# A nanobody against a DUF4440 protein, side chain by side chain

## The starting interface

Our starting design was a nanobody modelled with all three CDR loops against its target, a DUF4440 domain-containing protein from Actinomycetes.

The target: MADSDELLALEHDGWQALCRGTGAAHYGRLMTDDGLMVLAHGLVLDRAAVVASLDQAPPWDTYQIHDERLVEGVPGATALVYTARATRAGERPFVALMSSLYVRRDGELRLALYQQTPIPGDTDQGAGTHTRRCSFLPAR

The starting nanobody: QLQLVESGGGLVQAGGSMRLSCAASGTISNLVMGWHRQAPGKQRELVAKIFHDFTLYDDSVKGRFTISRDNTKNTVYLQMNSLKVEDTAVYYCAAQRVFGIVPGYWGQGTQVTVSS

Computed backbone of the complex, before any changes:
């Protein structure tokens, strides 16, 4: 069984890949063959479509993860549920409840289901938790 | 800033067909494109959306309407067949990021009127 720290680290790796513009490669490796992303605007994308959607997507500037919890109701599968907030200059913040279902394949955690649930009427989800800025290479 | 301009609306008899076009001022290949409509006295509602070959239709238009896109022309289309009087509305083109929750860009709309 994956623990909370392990799944949270994987989720941060994914958000940091989205911040760096490397999300297509990241999720292409992480998603299972039959994995799906169920997006807040109503489309359901398979792995190939997710990779295509991220290939030239503009990077996020910031993201936050808070109120994380695990759901362990099925042997061999564990979900991380959390609230995400992400920002990019000139755009409204992305704010959603997130569910990331991980399964273990050959000792590796893989993403089988990624679901976004929009939060009606409230975009101030970062209060009381760390805002993570995207990683940068150190200045020389 | 992306601009969206709809065209192709007008008057049509029930049972007829019409094709709407939405021209974008920039690249749309990585955006979710959609059509919404607003009938008099009603709230704006989703009609259809498309990203690559993935589509979603409102149940009221499924089987009658087809959304499509031409990324080389930055244009989205709505083919409307078997039109009904209740399809009368202003039709709006919309665009959003794949990870966006709501459209961030809207056109000014084109009127479609279906007469009996």
């Amino acid at each position: 069984m994956a623990d909370s720290d392990e799944l949270l680290a994987l989720e941060h790796d994914g958000w940091q890949a989205l911040c760096r513009g490397t999300g297509a490669a990241h999720y292409g490796r992480l998603m299972t063959d039959d994995g799906l992303m169920v997006l807040a605007h109503g489309l359901v994308l398979d792995r190939a479509a997710v990779v295509a959607s991220l290939d030239q997507a503009p990077p996020w500037d910031t993201y936050q993860i808070h109120d994380e919890r695990l759901v362990e109701g099925v042997p061999g599968a564990t979900a991380l549920v959390y609230t995400a907030r992400a920002t990019r200059a000139g755009e409204r913040p992305f704010v959603a409840l997130m569910s990331s279902l991980y399964v273990r394949r050959d000792g590796e955690l893989r993403l089988a289901l990624y679901q976004q649930t929009p939060i009606p009427g409230d975009t101030d989800q970062g209060a009381g938790t760390h805002t993570r800025r995207c990683s940068f290479l150190p200045a020389r | 800033q992306l601009q969206l301009v709809e065209s192709g609306g007008g008057l049509v008899q029930a049972g007829g067909s019409m094709r709407l076009s939405c021209a974008a001022s920039g690249t749309i290949s990585n955006l979710v494109m959609g059509w919404h409509r607003q009938a008099p006295g009603k709230q704006r509602e989703l009609v259809a959306k498309i990203f690559h070959d993935f589509t979603l239709y409102d149940d009221s238009v499924k089987g009658r309407f087809t959304i499509s896109r031409d990324n080389t022309k930055n244009t989205v289309y709505l083919q409307m067949n078997s039109l009904k009087v209740e399809d009368t509305a202003v039709y709006y083109c919309a665009a959003q990021r794949v990870f966006g929750i709501v459209p961030g860009y809207w056109g000014q709309g084109t009127q479609v009127t279906v007469s009996s």

Numbering runs sequentially along each chain, not by an antibody scheme. Every structure and every verdict on binding was computed, not measured.

The binder's K49, Q96 and V98 gathered around target loop residue H41. Its F51 and F54 lay against target L45, and its F99 against target M37, L39 and L54. Binder R97 formed a salt bridge with target E91.

## The H41 loop and its hydrophobic surroundings

In the first step, swapping in Q96L gave a far weaker predicted binder. The CDR3 glutamine had rested against target H41, and with leucine the nanobody could not be placed reliably. The polar amide may suit that histidine in a way a branched hydrocarbon does not.

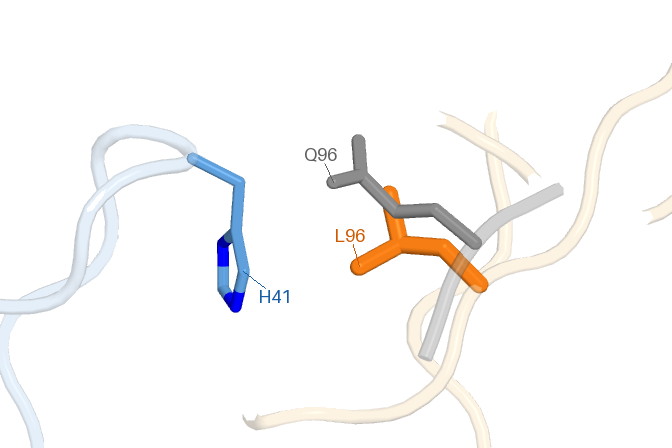
Q96L beside target H41, with the old side chain gray, the new one orange and the target blue. Throughout, dashed lines are the polar contacts of just the one model drawn; some don't hold up in repeat predictions, and the text doesn't count them.

Grafting F51L/I101S onto the starting design left its modelled grip about the same, and neither was kept. In CDR2, L51 retained target L45 and S53 and added L43, while in CDR3, S101 only grazed target A40 and F94, where isoleucine had nestled. Gains and losses may have cancelled.

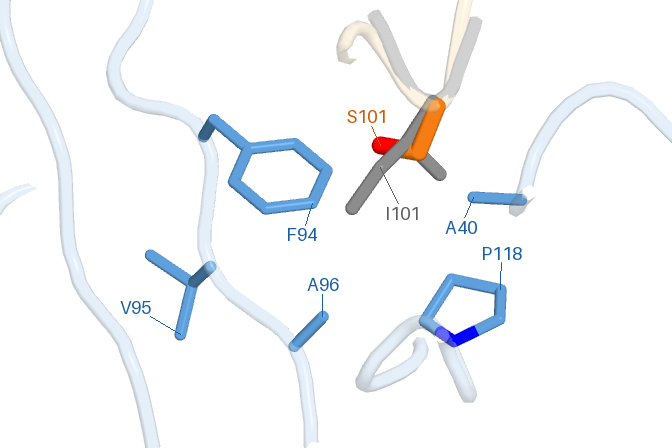
I101S with target A40, F94 and P118.

The F99Y variant was predicted to be far better able to bind, and became the best design so far. The CDR3 ring left target M37 but stayed against L39 and L54, and gained a hydrogen bond to helix residue S53. Binder N30 also gained one to that serine's backbone. Tyrosine probably suits this spot because it offers both an aromatic face for the leucines and a hydroxyl for the serine.

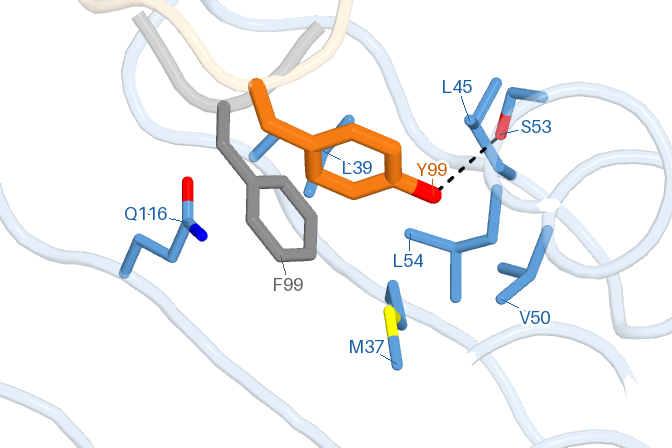
F99Y among target M37, L39, S53 and L54.

With L56R/G100A swapped in, the nanobody was expected to bind about equally well, and the pair was set aside. Arginine in CDR2 met target G42 as leucine had, and alanine in CDR3, like glycine, merely brushed target H41.

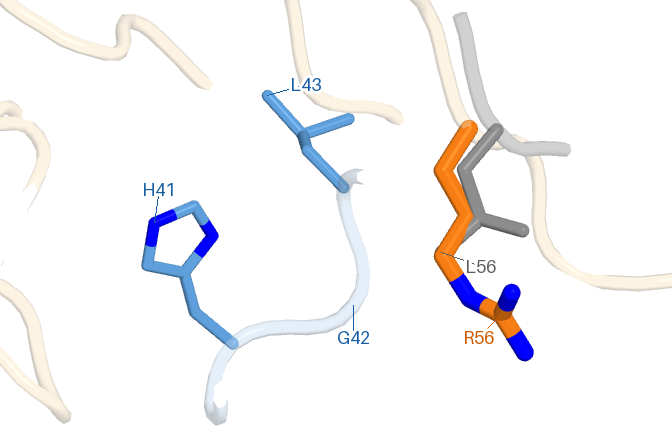
L56R beside target H41, G42 and L43.

## Between target P58 and E91

Adding R97G/Y99R to the best design so far greatly loosened its predicted grip, leaving no dependable bound arrangement. One substitution removed the side chain that reached target P58 and E91, and the other put a charge where a ring had lain among leucines. This step could not apportion the blame.

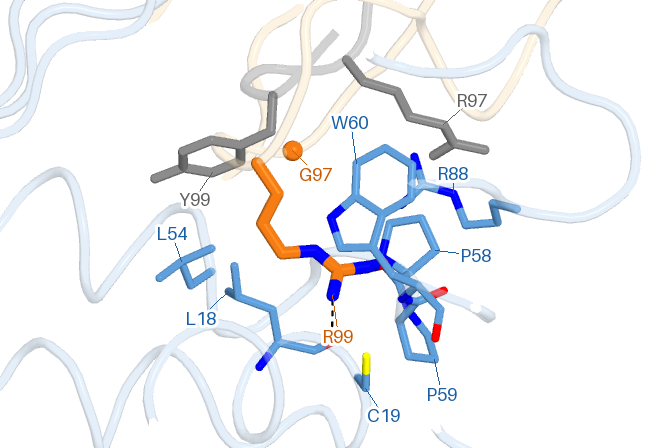
R97G/Y99R with target L54, P58, W60 and R88.

The R97K variant was computed to be less able to bind. Lysine kept the contact with target P58 and the salt bridge to E91, although binder K49 and F54 lost touch with target L43 and V44, respectively. Positive charge alone apparently did not reproduce the fit of arginine.

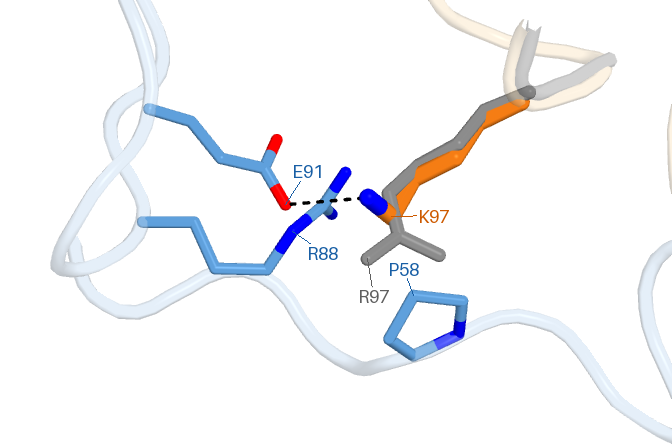
R97K with target P58, R88 and E91.

## Around target H41

Swapping in Q96H made for a much weaker binder in the prediction. Histidine sat against target H41 just as glutamine had, so the contacts did not explain the drop.

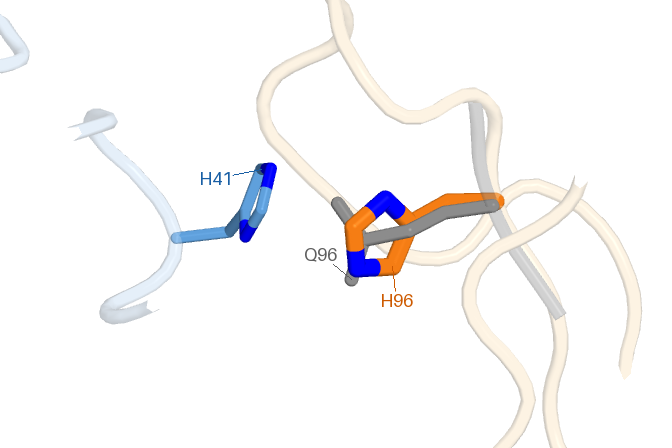
Q96H next to target H41.

Grafting on K49H sharply loosened the modelled grip. The CDR2 lysine had hydrogen-bonded to the backbone of target H41 and leaned on L43, whereas the variant had no trustworthy placement. Histidine, shorter and stiffer, probably could not reach that backbone.

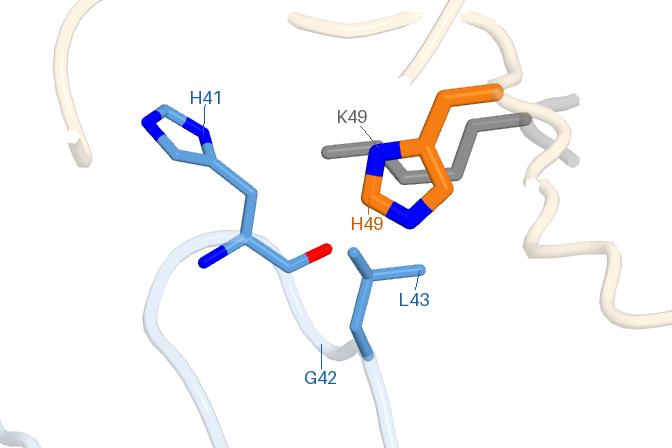
K49H with target H41, G42 and L43.

The L56S/Q96L variant was predicted to be far less able to bind. The old side chains had met target G42 and H41, respectively, and the new complex was too uncertain to read. Q96L had been costly by itself in the starting design, which made it the likelier cause.

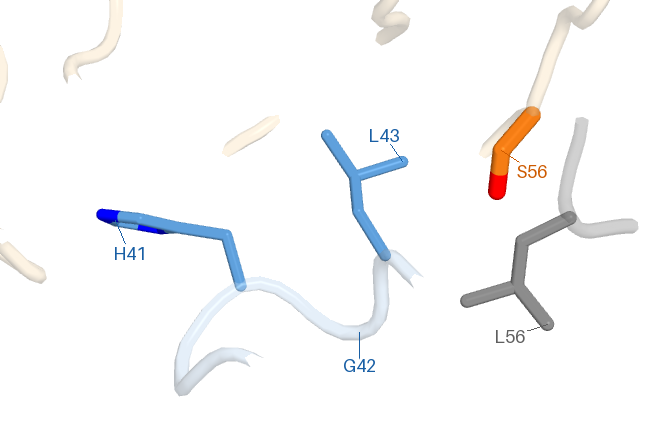
L56S with target H41, G42 and L43.

## Near target P58 and Q56

Swapping in R97G alone left a far weaker predicted binder. Glycine gave up target P58 and E91 and only skimmed H41, while binder N30 lost its hydrogen bond to target S53 and binder F51 left target L45. A more flexible CDR3 may have unsettled the other loops.

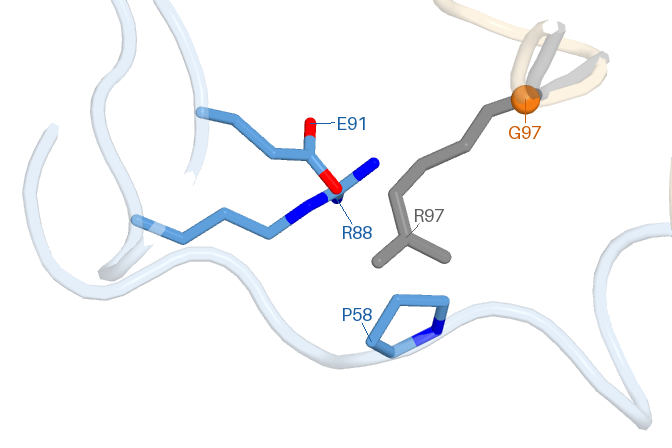
R97G with target P58, R88 and E91.

Putting S29N onto the best design so far left its computed grip essentially unchanged, and it was not kept. Neither side chain made lasting contact with the target from this CDR1 position.

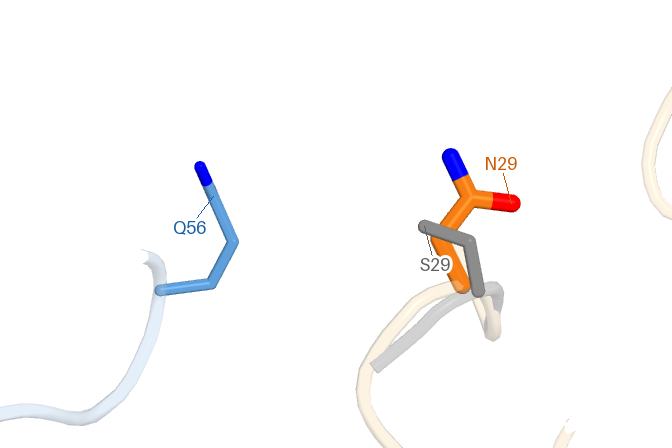
S29N with target Q56.

## The L45 strand and the charged loop

The F54I/G100S variant was expected to be better able to bind, and both substitutions joined F99Y. In CDR2, phenylalanine had covered target V44, L45 and A49, whereas isoleucine settled against the strand's L43 and L45, a natural match of aliphatic side chains. In CDR3, serine traded glycine's faint touch on target H41 for a hydrogen bond to E91. Either change, or both, could have been responsible.

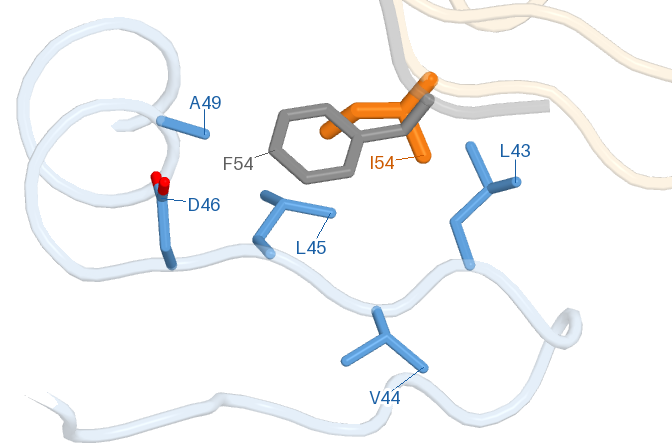
F54I with target L43, V44, L45 and A49.

Swapping in S100E gave about as good a predicted binder, so serine stayed. The hydrogen bond to target E91 gave way to two neighbouring negative charges. That this cost so little suggested the bond was not essential.

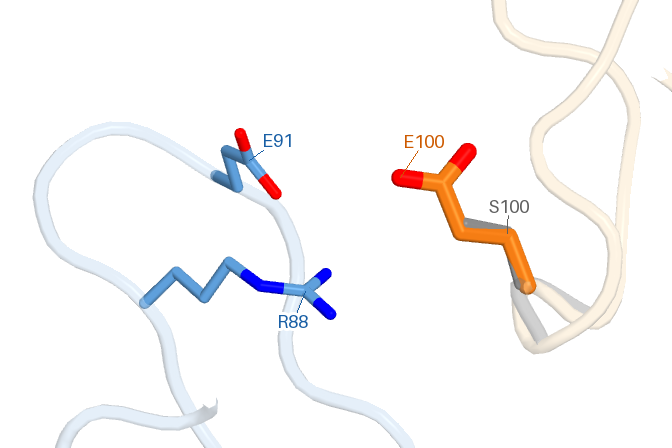
S100E with target R88 and E91.

Grafting on V102E improved the modelled grip, and it was carried forward. Valine had no stable partner on the target, but glutamate formed a salt bridge with target R92. Putting an idle CDR3 position to work seemingly outweighed the contact lost between binder I101 and target A40.

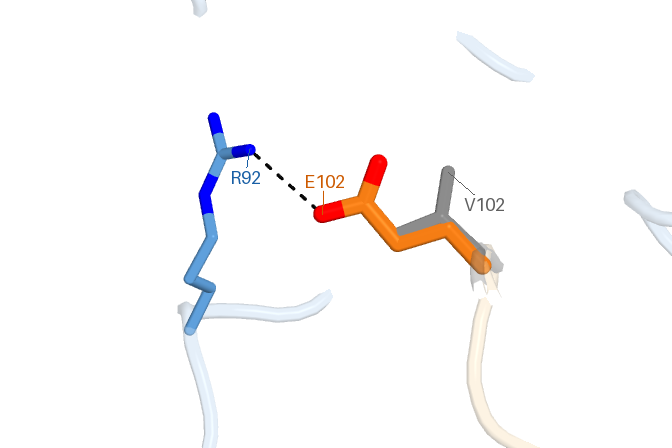
V102E with target R92.

## Target A49 and P58

The H52L/R97L variant was predicted to be better able to bind, and became the best design so far. In CDR2, histidine had hardly reached target A52, while leucine rested on helix residue A49. Binder L97 kept target P58, shedding both the salt bridge to E91 and the like-charge encounter with R88, and binder Y99 gained a backbone hydrogen bond to target R88. Relief from repulsion may have offset the lost bridge, but neither substitution was tried alone.

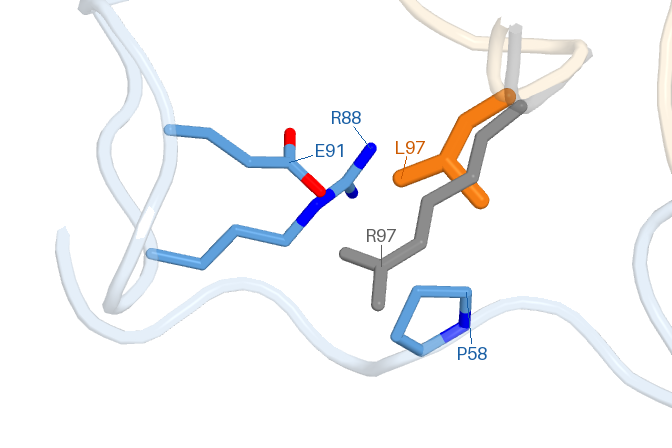
R97L with target P58, R88 and E91.

Swapping in L52V/L97I left a weaker predicted binder, so both leucines stayed. The shorter valine lost target A49, while isoleucine still met target P58. Lost reach was the more visible explanation, though isoleucine's different branching could also have mattered.

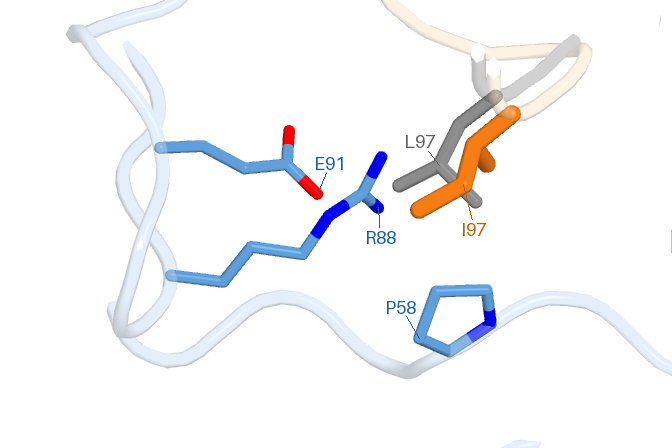
L97I with target P58, R88 and E91.

## The interface as a whole

The best design overall carried H52L/F54I/R97L/F99Y/G100S/V102E. It was predicted to bind far better than the start, with a confidently modelled interface.

Its sequence: QLQLVESGGGLVQAGGSMRLSCAASGTISNLVMGWHRQAPGKQRELVAKIFLDITLYDDSVKGRFTISRDNTKNTVYLQMNSLKVEDTAVYYCAAQLVYSIEPGYWGQGTQVTVSS

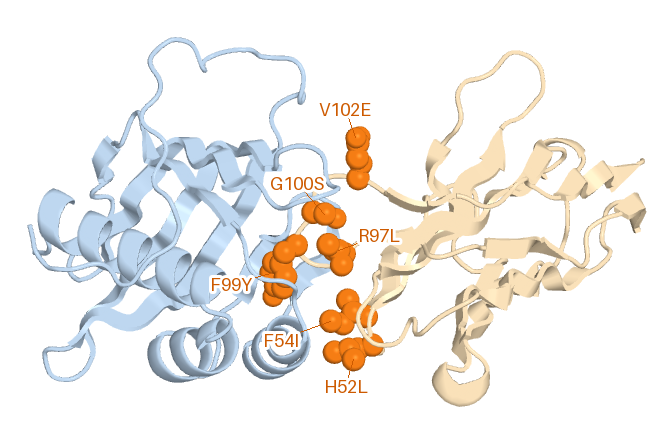
The final complex, with the target pale blue, the binder pale orange and side chains that differ from the start as orange spheres.

So what did this target want from a binder? Around its H41 loop, the predictions favored keeping binder K49 and Q96, both long and polar, alongside the backbone hydrogen bond from V98. The clearest single gain came from tyrosine at binder position 99, a ring against target L39 and L54 with a hydrogen bond to S53. Glutamate was favored at binder position 102, opposite target R92.

On the evidence of paired substitutions, the predictions also favored aliphatic side chains at binder positions 52, 54 and 97, long enough to reach target A49, the L43 and L45 pair, and P58, respectively. Binder positions 29 and 100 tolerated what was tried. The predictions argued against histidine at 49, leucine or histidine at 96, and lysine or, above all, glycine at 97.